# Designing a minibinder for a beta-hydroxyacyl-ACP dehydratase

An exposed β-strand offers backbone hydrogen bonds, but water already satisfies them, so a binder must replace that water while also suiting the surrounding side chains. On the beta-hydroxyacyl-ACP dehydratase from Fictibacillus, such a strand carried both positive and negative charges and lay beside a partly hydrophobic helix and loops bearing aromatic rings. A 92-residue minibinder had to meet all of these surfaces at once. Every structure and effect described here was computed by a predictive model rather than measured.

Target sequence: MKLGEHFPKPWCLIDEFFGMNTSNRIESSKLISNSDFFLLGHFKNYSVYPGILMIEGMKQTLILADRQQLIQLKSYSLRDIQSRFLKPLIPGSTIRYSLVREERDGQLFFKGTGEVDGSIVVRVKLIYQKE

Starting binder: MSSIVEEIMKELEELFGMSEEEIKEEAEKELEKAIKKGKKIIRVRQEYKNKNGKIVPVEFDMFESDDDDDNFNFNFAHRLEALILAIKALQQ

Modelled complex:
């Protein structure tokens, strides 16, 4: 069995996209459900949404923002991802992603958070280089 | 080894027909193919706060996705390997 033949395309890892708010934060959300492919360890006392999928959700949020011309990523490539995962996610939670564009010394990056019920569960920095 | 890790590895084997070793091998093949295509490498550095409050670092490389779509299947083994590393870090 080939790995690729078992996963339908495209994977949408956000449920809602809210665009850019008045504080220049790009926001989206994802309901974590038991039907997500990567909820492993769903035996009765342990189910965890993988951190790498949270990062993909943030990347998709930026892709949608770029497609809506709220940001411009066409001349940039993602080179470095730094993240800290502070709390596990369980099914039934809604995670809200929020990303802010920053530029320092000509380098573009986005600082992102994922929040559940007012608590930060993940922090991410997505670092881009101009092509 | 934590029984949670063993249970997760069993689920992966049942769902995908691959052991942890096979997943690692497939991820290496994905990376080699990406390098031969000239794809740029993305460095990923993660930190996990484990059950004891200790910060456990995890590092790995990914490669950029094709422009027309995000080919999740092309990167699939890397994503599974990252998941395994995360679970092991959380259980340290």
């Amino acid at each position: 069995m080939k790995l690729g033949e078992h996963f339908p395309k495209p994977w949408c890892l956000i449920d809602e996209f809210f665009g850019m708010n008045t504080s220049n934060r790009i926001e989206s959300s994802k309901l974590i459900s038991n039907s997500d492919f990567f909820l492993l360890g769903h035996f009765k006392n342990y189910s965890v949404y993988p951190g790498i999928l949270m990062i993909e959700g943030m990347k998709q949020t930026l892709i949608l923002a770029d497609r809506q011309q709220l940001i411009q990523l066409k001349s940039y490539s993602l080179r470095d991802i730094q993240s800290r995962f502070l709390k596990p996610l369980i099914p039934g939670s809604t995670i809200r992603y929020s990303l802010v564009r920053e530029e320092r010394d000509g380098q573009l990056f986005f600082k992102g958070t994922g929040e559940v019920d007012g608590s930060i569960v993940v922090r991410v920095k997505l670092i881009y280089q101009k092509e | 080894m934590s029984s949670i890790v063993e249970e997760i590895m069993k689920e992966l084997e049942e769902l995908f027909g691959m052991s942890e070793e096979e997943i690692k091998e497939e991820a290496e093949k994905e990376l080699e193919k990406a390098i031969k295509k000239g794809k740029k490498i993305i460095r990923v550095r993660q930190e996990y706060k484990n059950k004891n409050g200790k910060i456990v670092p995890v590092e790995f490389d990914m490669f950029e996705s094709d422009d027309d779509d995000d080919n999740f299947n092309f990167n699939f083994a890397h994503r599974l390997e990252a998941l395994i590393l995360a679970i092991k870090a959380l259980q340290q």

At the start, the binder's first strand paired with target R79, I81, S83 and F85. Its first helix touched target L3 and F43, and its third helix lay against target L40, P50 and I52. Each mutant was made from, and compared with, the best design so far, called the parent.

## The paired strand and the flanking helices

With F16M+R45V, the modelled interface deteriorated. Binder F16 had rested on target L3, which methionine only grazed. Binder V45 kept the backbone hydrogen bonds to target I81 and S83, but lacked arginine's salt bridge to D80 and its packing on Q82. Valine generally suits strands, yet it cannot replace a long, charged side chain. Either mutation could have been responsible, and both were dropped.

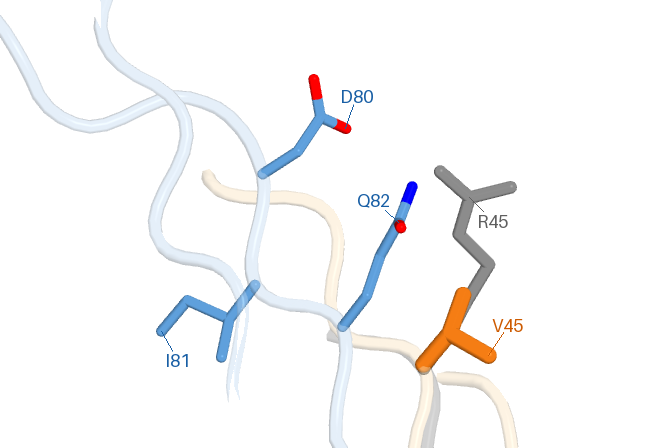
R45V beside target D80, I81 and Q82, with the old side chain gray, the new one orange and target residues blue. Throughout, dashed lines are the polar contacts of just the one model drawn; the description keeps to bonds found in a majority of the models.

E11Q+I42V was predicted to be tolerated, leaving the parent in place. Binder residue 11 lay against target F43 with or without its charge. The smaller V42 still reached target L78 and I81, exchanging R79 for D80, so these conservative changes apparently preserved enough packing.

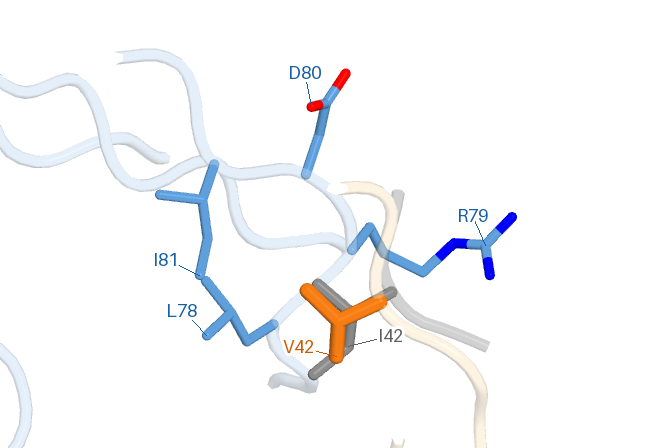
I42V with target L78, R79, D80 and I81.

F76Y+L83H was expected to be a much stronger binder and became the parent. Binder F76 had touched target F7, whereas tyrosine found no lasting partner. H83 sat on target L40 and P50, just as leucine had. Elsewhere, binder K40 and E64 gained salt bridges to target E131 and K59, respectively, and binder K49 met target L86. Histidine can pack while offering polar ring nitrogens, which might suit a partly exposed loop surface, but the local contacts did not explain so large a gain, and neither mutation was tested alone.

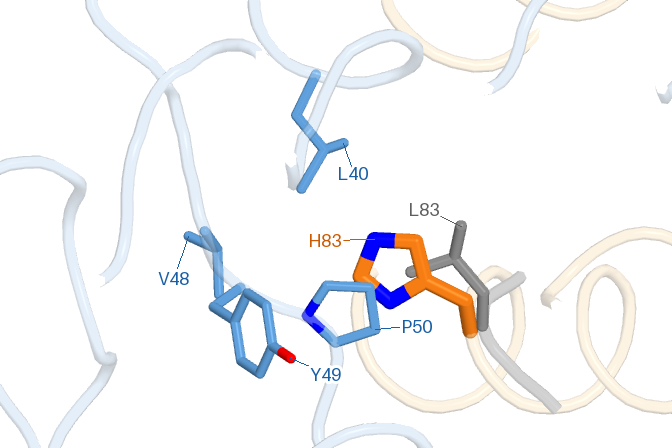
L83H among target L40, V48, Y49 and P50.

I8E was predicted to be damaging and was discarded. Binder I8 had packed against target Y46, which glutamate scarcely reached, and binder Q91 lost its hydrogen bond to the same tyrosine. A carboxylate prefers water to an aromatic face, so lost hydrophobic packing was a plausible cause. The salt bridge from binder R45 to target D80, which came and went between models, returned without rescuing the mutant.

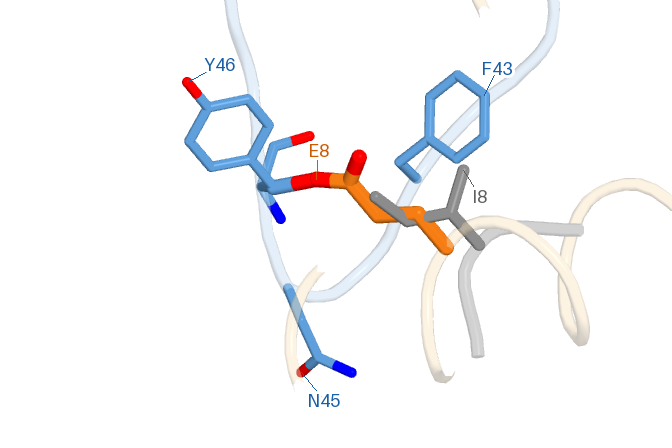
I8E near target F43, N45 and Y46.

## The strand's end and the loop before the third helix

K49V left the modelled interface about as good as before and was not retained. Valine preserved the backbone hydrogen bond to target F85 and the contact with L86, and also touched R84. Lysine's charge therefore seemed unnecessary here.

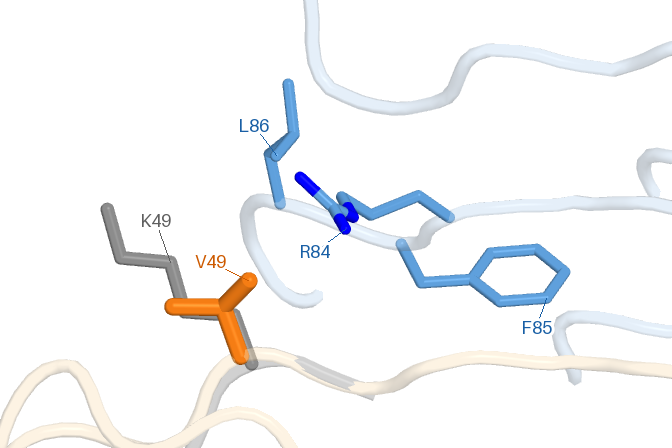
K49V alongside target R84, F85 and L86.

For N75S, predicted binding was essentially unchanged, and the parent stayed. Neither side chain held a steady contact with the target. The pose shifted and several contacts disappeared, including binder F74 on target P50 and the bond from binder Q91 to target Y46. Losing that bond alone was thus unlikely to explain the earlier I8E result.

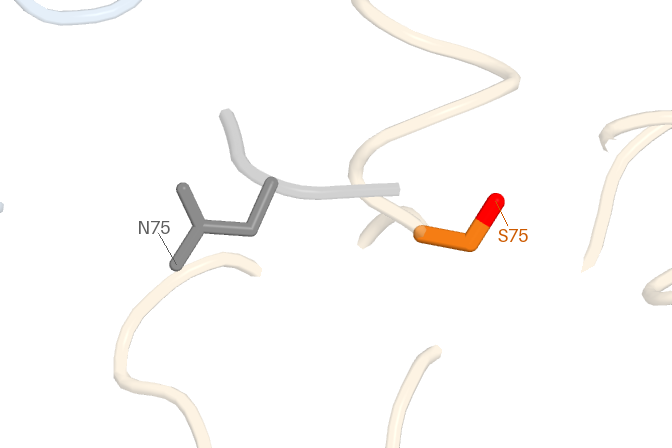
N75S, with the old binder laid onto the new pose and no target residue near enough to draw.

D69E had a neutral predicted effect and was set aside. It lengthened an acidic side chain in the binder's loop that engaged the target neither before nor after, so the interface presumably had little to respond to.

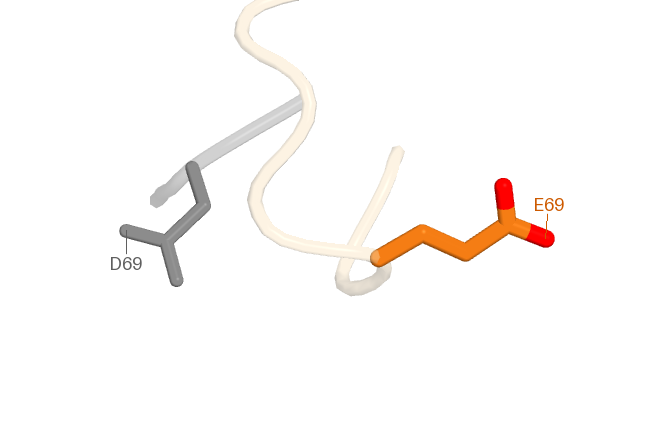
D69E, with the old binder superimposed on the new pose and no target residue within drawing range.

I8M+K49I was expected to bind about as well as the parent, which was kept. In a shifted pose, binder M8 lay on target F43 instead of Y46. Binder I49 still touched target L86 but lost the backbone bond to F85. Set beside I8E, this suggested that position 8 could vary in shape if it stayed hydrophobic.

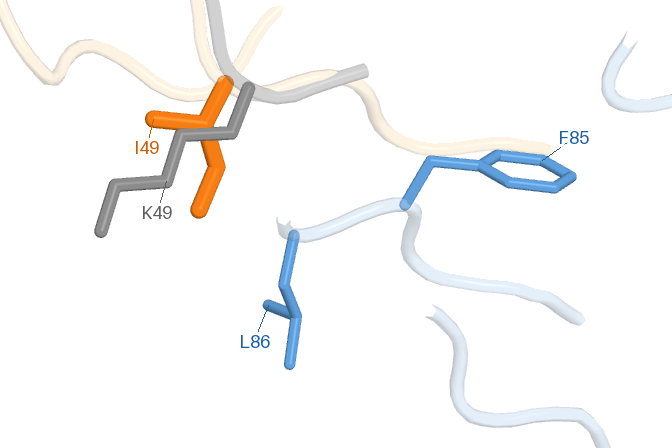
K49I next to target F85 and L86.

The prediction for F72M was little changed, and it was not carried forward. Binder F72 had leaned on target E56, while the more flexible methionine met target K9 as the pose moved. The aromatic ring appeared replaceable.

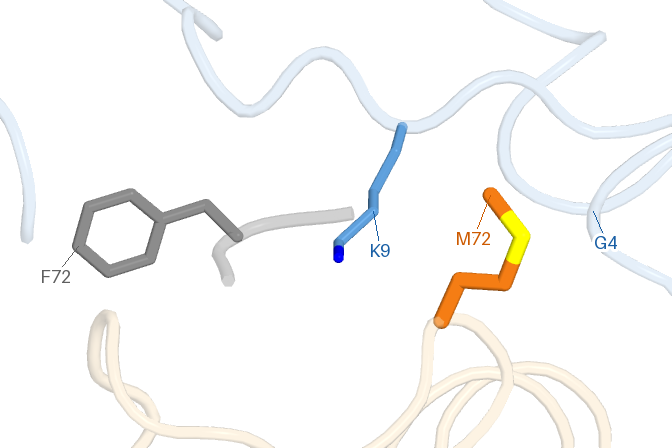
F72M near target G4 and K9, with the old binder laid onto the new pose.

F74V was predicted to be tolerated, without displacing the parent. Binder F74 had covered target P50, I52 and L53, whereas valine made no stable contact. Removing so much hydrophobic packing would usually be costly. Here the binder shifted and its F72 reached target L40, which may have compensated.

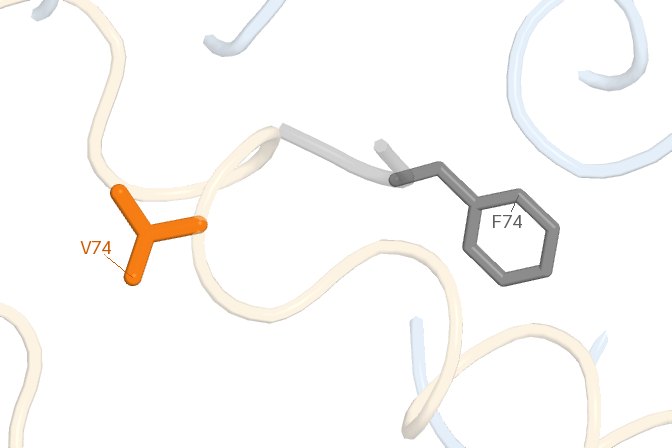
F74V, with the old binder overlaid on the new pose and no target residue close enough to show.

## Around the target's loops

The modelled interface improved with L15K, making this mutant the parent. Binder L15 had packed against target F38, while lysine only brushed G41 and H42. The pose changed: binder I41 gained a backbone hydrogen bond to target R79, and binder N73 gained one to target E56 along with packing on K59. Some contacts were given up, including binder F60 on target I52 and the bridge from binder K40 to target E131. Since lysine itself touched so little, the benefit probably came from the new arrangement.

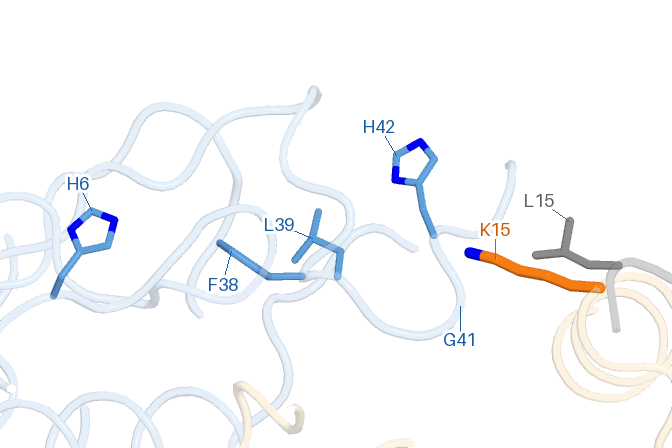
L15K among target H6, F38, L39, G41 and H42.

I55M+N71Y made no appreciable difference to expected binding and was left behind. Binder I55 had hardly reached target R84, but methionine settled against both R84 and L86. Binder Y71 replaced glancing contacts around target P8 to P10 with packing on W11. Losses elsewhere, including the salt bridge from binder E64 to target K59, may have offset the added packing.

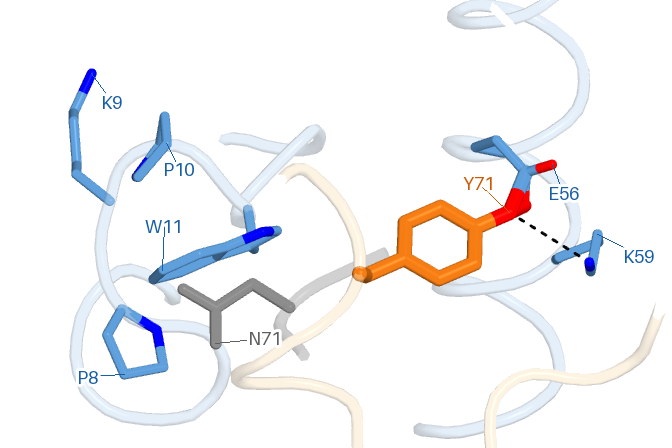
N71Y with target P8, K9, P10, W11, E56 and K59.

With Y76H, the modelled interface held level, so the parent remained. Histidine touched target W11 where tyrosine had no steady partner, and binder R79 formed a salt bridge with target E56. Meanwhile binder N73 lost its backbone bond to target E56 and its packing on K59, in what looked like an even exchange.

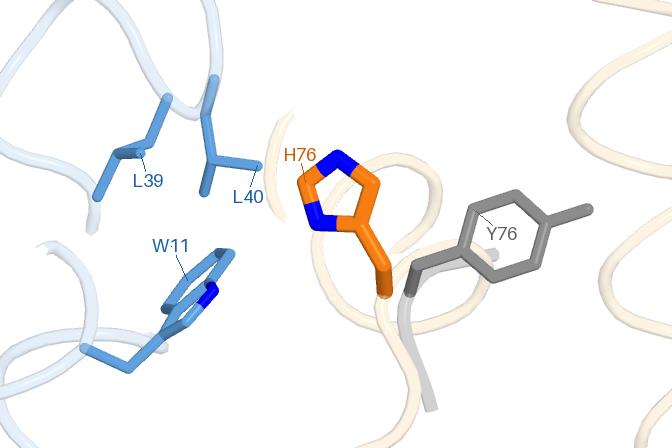
Y76H beside target W11, L39 and L40.

## Along the target's strand and helix

K49Y was predicted to be tolerated but was not adopted. Tyrosine lay against target R84 and L86 and lacked lysine's backbone bond to F85. Every residue tried at binder position 49 touched target L86, suggesting that many kinds of carbon surface could serve there.

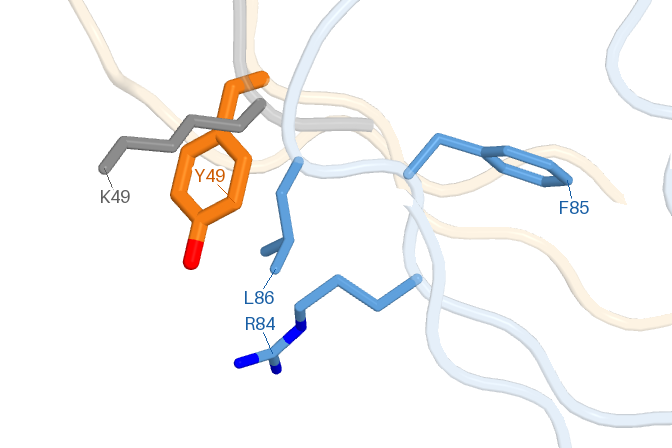
K49Y against target R84, F85 and L86.

I8E+N73I was expected to be a weaker binder and was rejected. Binder E8 kept contact with target Y46 but lost F43. Binder N73 had hydrogen-bonded to target E56 and packed on K59, and isoleucine did neither. I8E had already been unfavorable alone in an earlier parent, so the share due to N73I remained unknown.

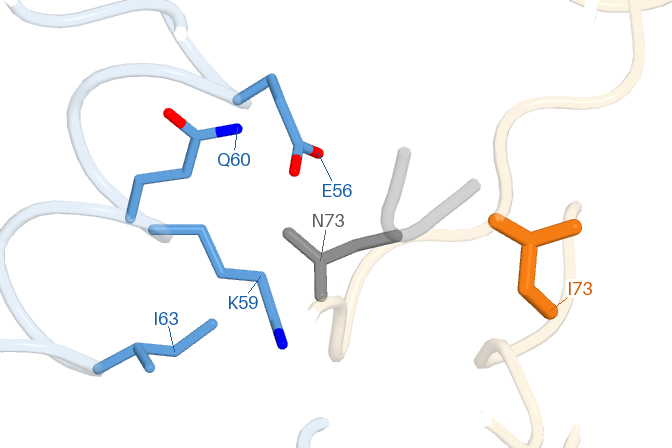
N73I near target E56, K59, Q60 and I63.

R43K+Y76H left predicted binding about the same and was not kept. Binder K43 made the same backbone bonds to target R79 and I81 as arginine, consistent with a role played mainly by the main chain. Binder H76, unlike tyrosine, found a partner, this time target L3, while binder N73 again lost its backbone bond to target E56.

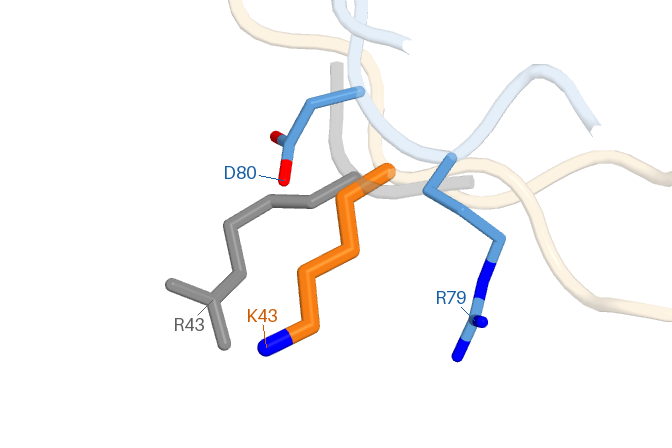
R43K beside target R79 and D80.

## The whole interface

The best design overall carried L15K+F76Y+L83H. It had a confidently predicted interface and was expected to be a much stronger binder than the starting design.

Final binder: MSSIVEEIMKELEEKFGMSEEEIKEEAEKELEKAIKKGKKIIRVRQEYKNKNGKIVPVEFDMFESDDDDDNFNFNYAHRLEAHILAIKALQQ

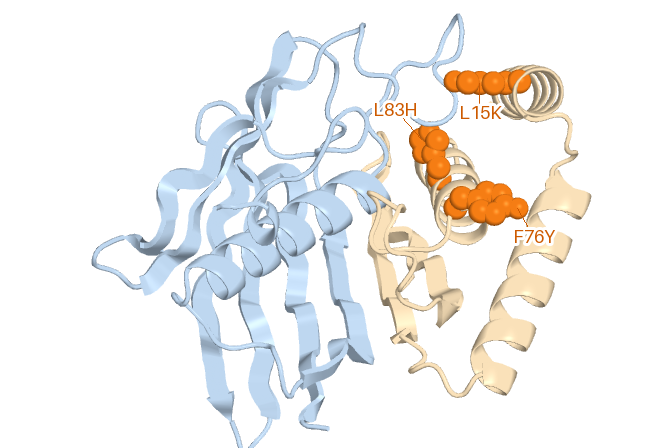
The final complex, with the target pale blue, the binder pale orange and the side chains changed by L15K+F76Y+L83H as orange spheres.

The predictions favored a binder strand whose residues 43, 45 and 47 paired with the backbone of target R79 to F85, supported by hydrophobic side chains at 42 and 44. Binder R45 and E47 complemented target D80 and R84, although neither charge was tested alone. Position 49 accepted charged, branched and aromatic residues.

Against target F43 and Y46, the predictions favored isoleucine or methionine at binder position 8, and glutamate there was the clearest thing to avoid. They preferred lysine to leucine at 15, and favored histidine at 83, over target L40 and P50, together with tyrosine or histidine at 76. F16M, R45V and N73I warranted caution, though each appeared only in a double mutant.

In the final model, binder F72, N73 and F74 covered the target's helix around E56 with aromatic packing and hydrogen bonds, yet either ring had been replaceable in an earlier parent. Extra contacts did not reliably improve predicted binding, and both advances came from making the binder's helices more polar while its strand pairing stayed in place.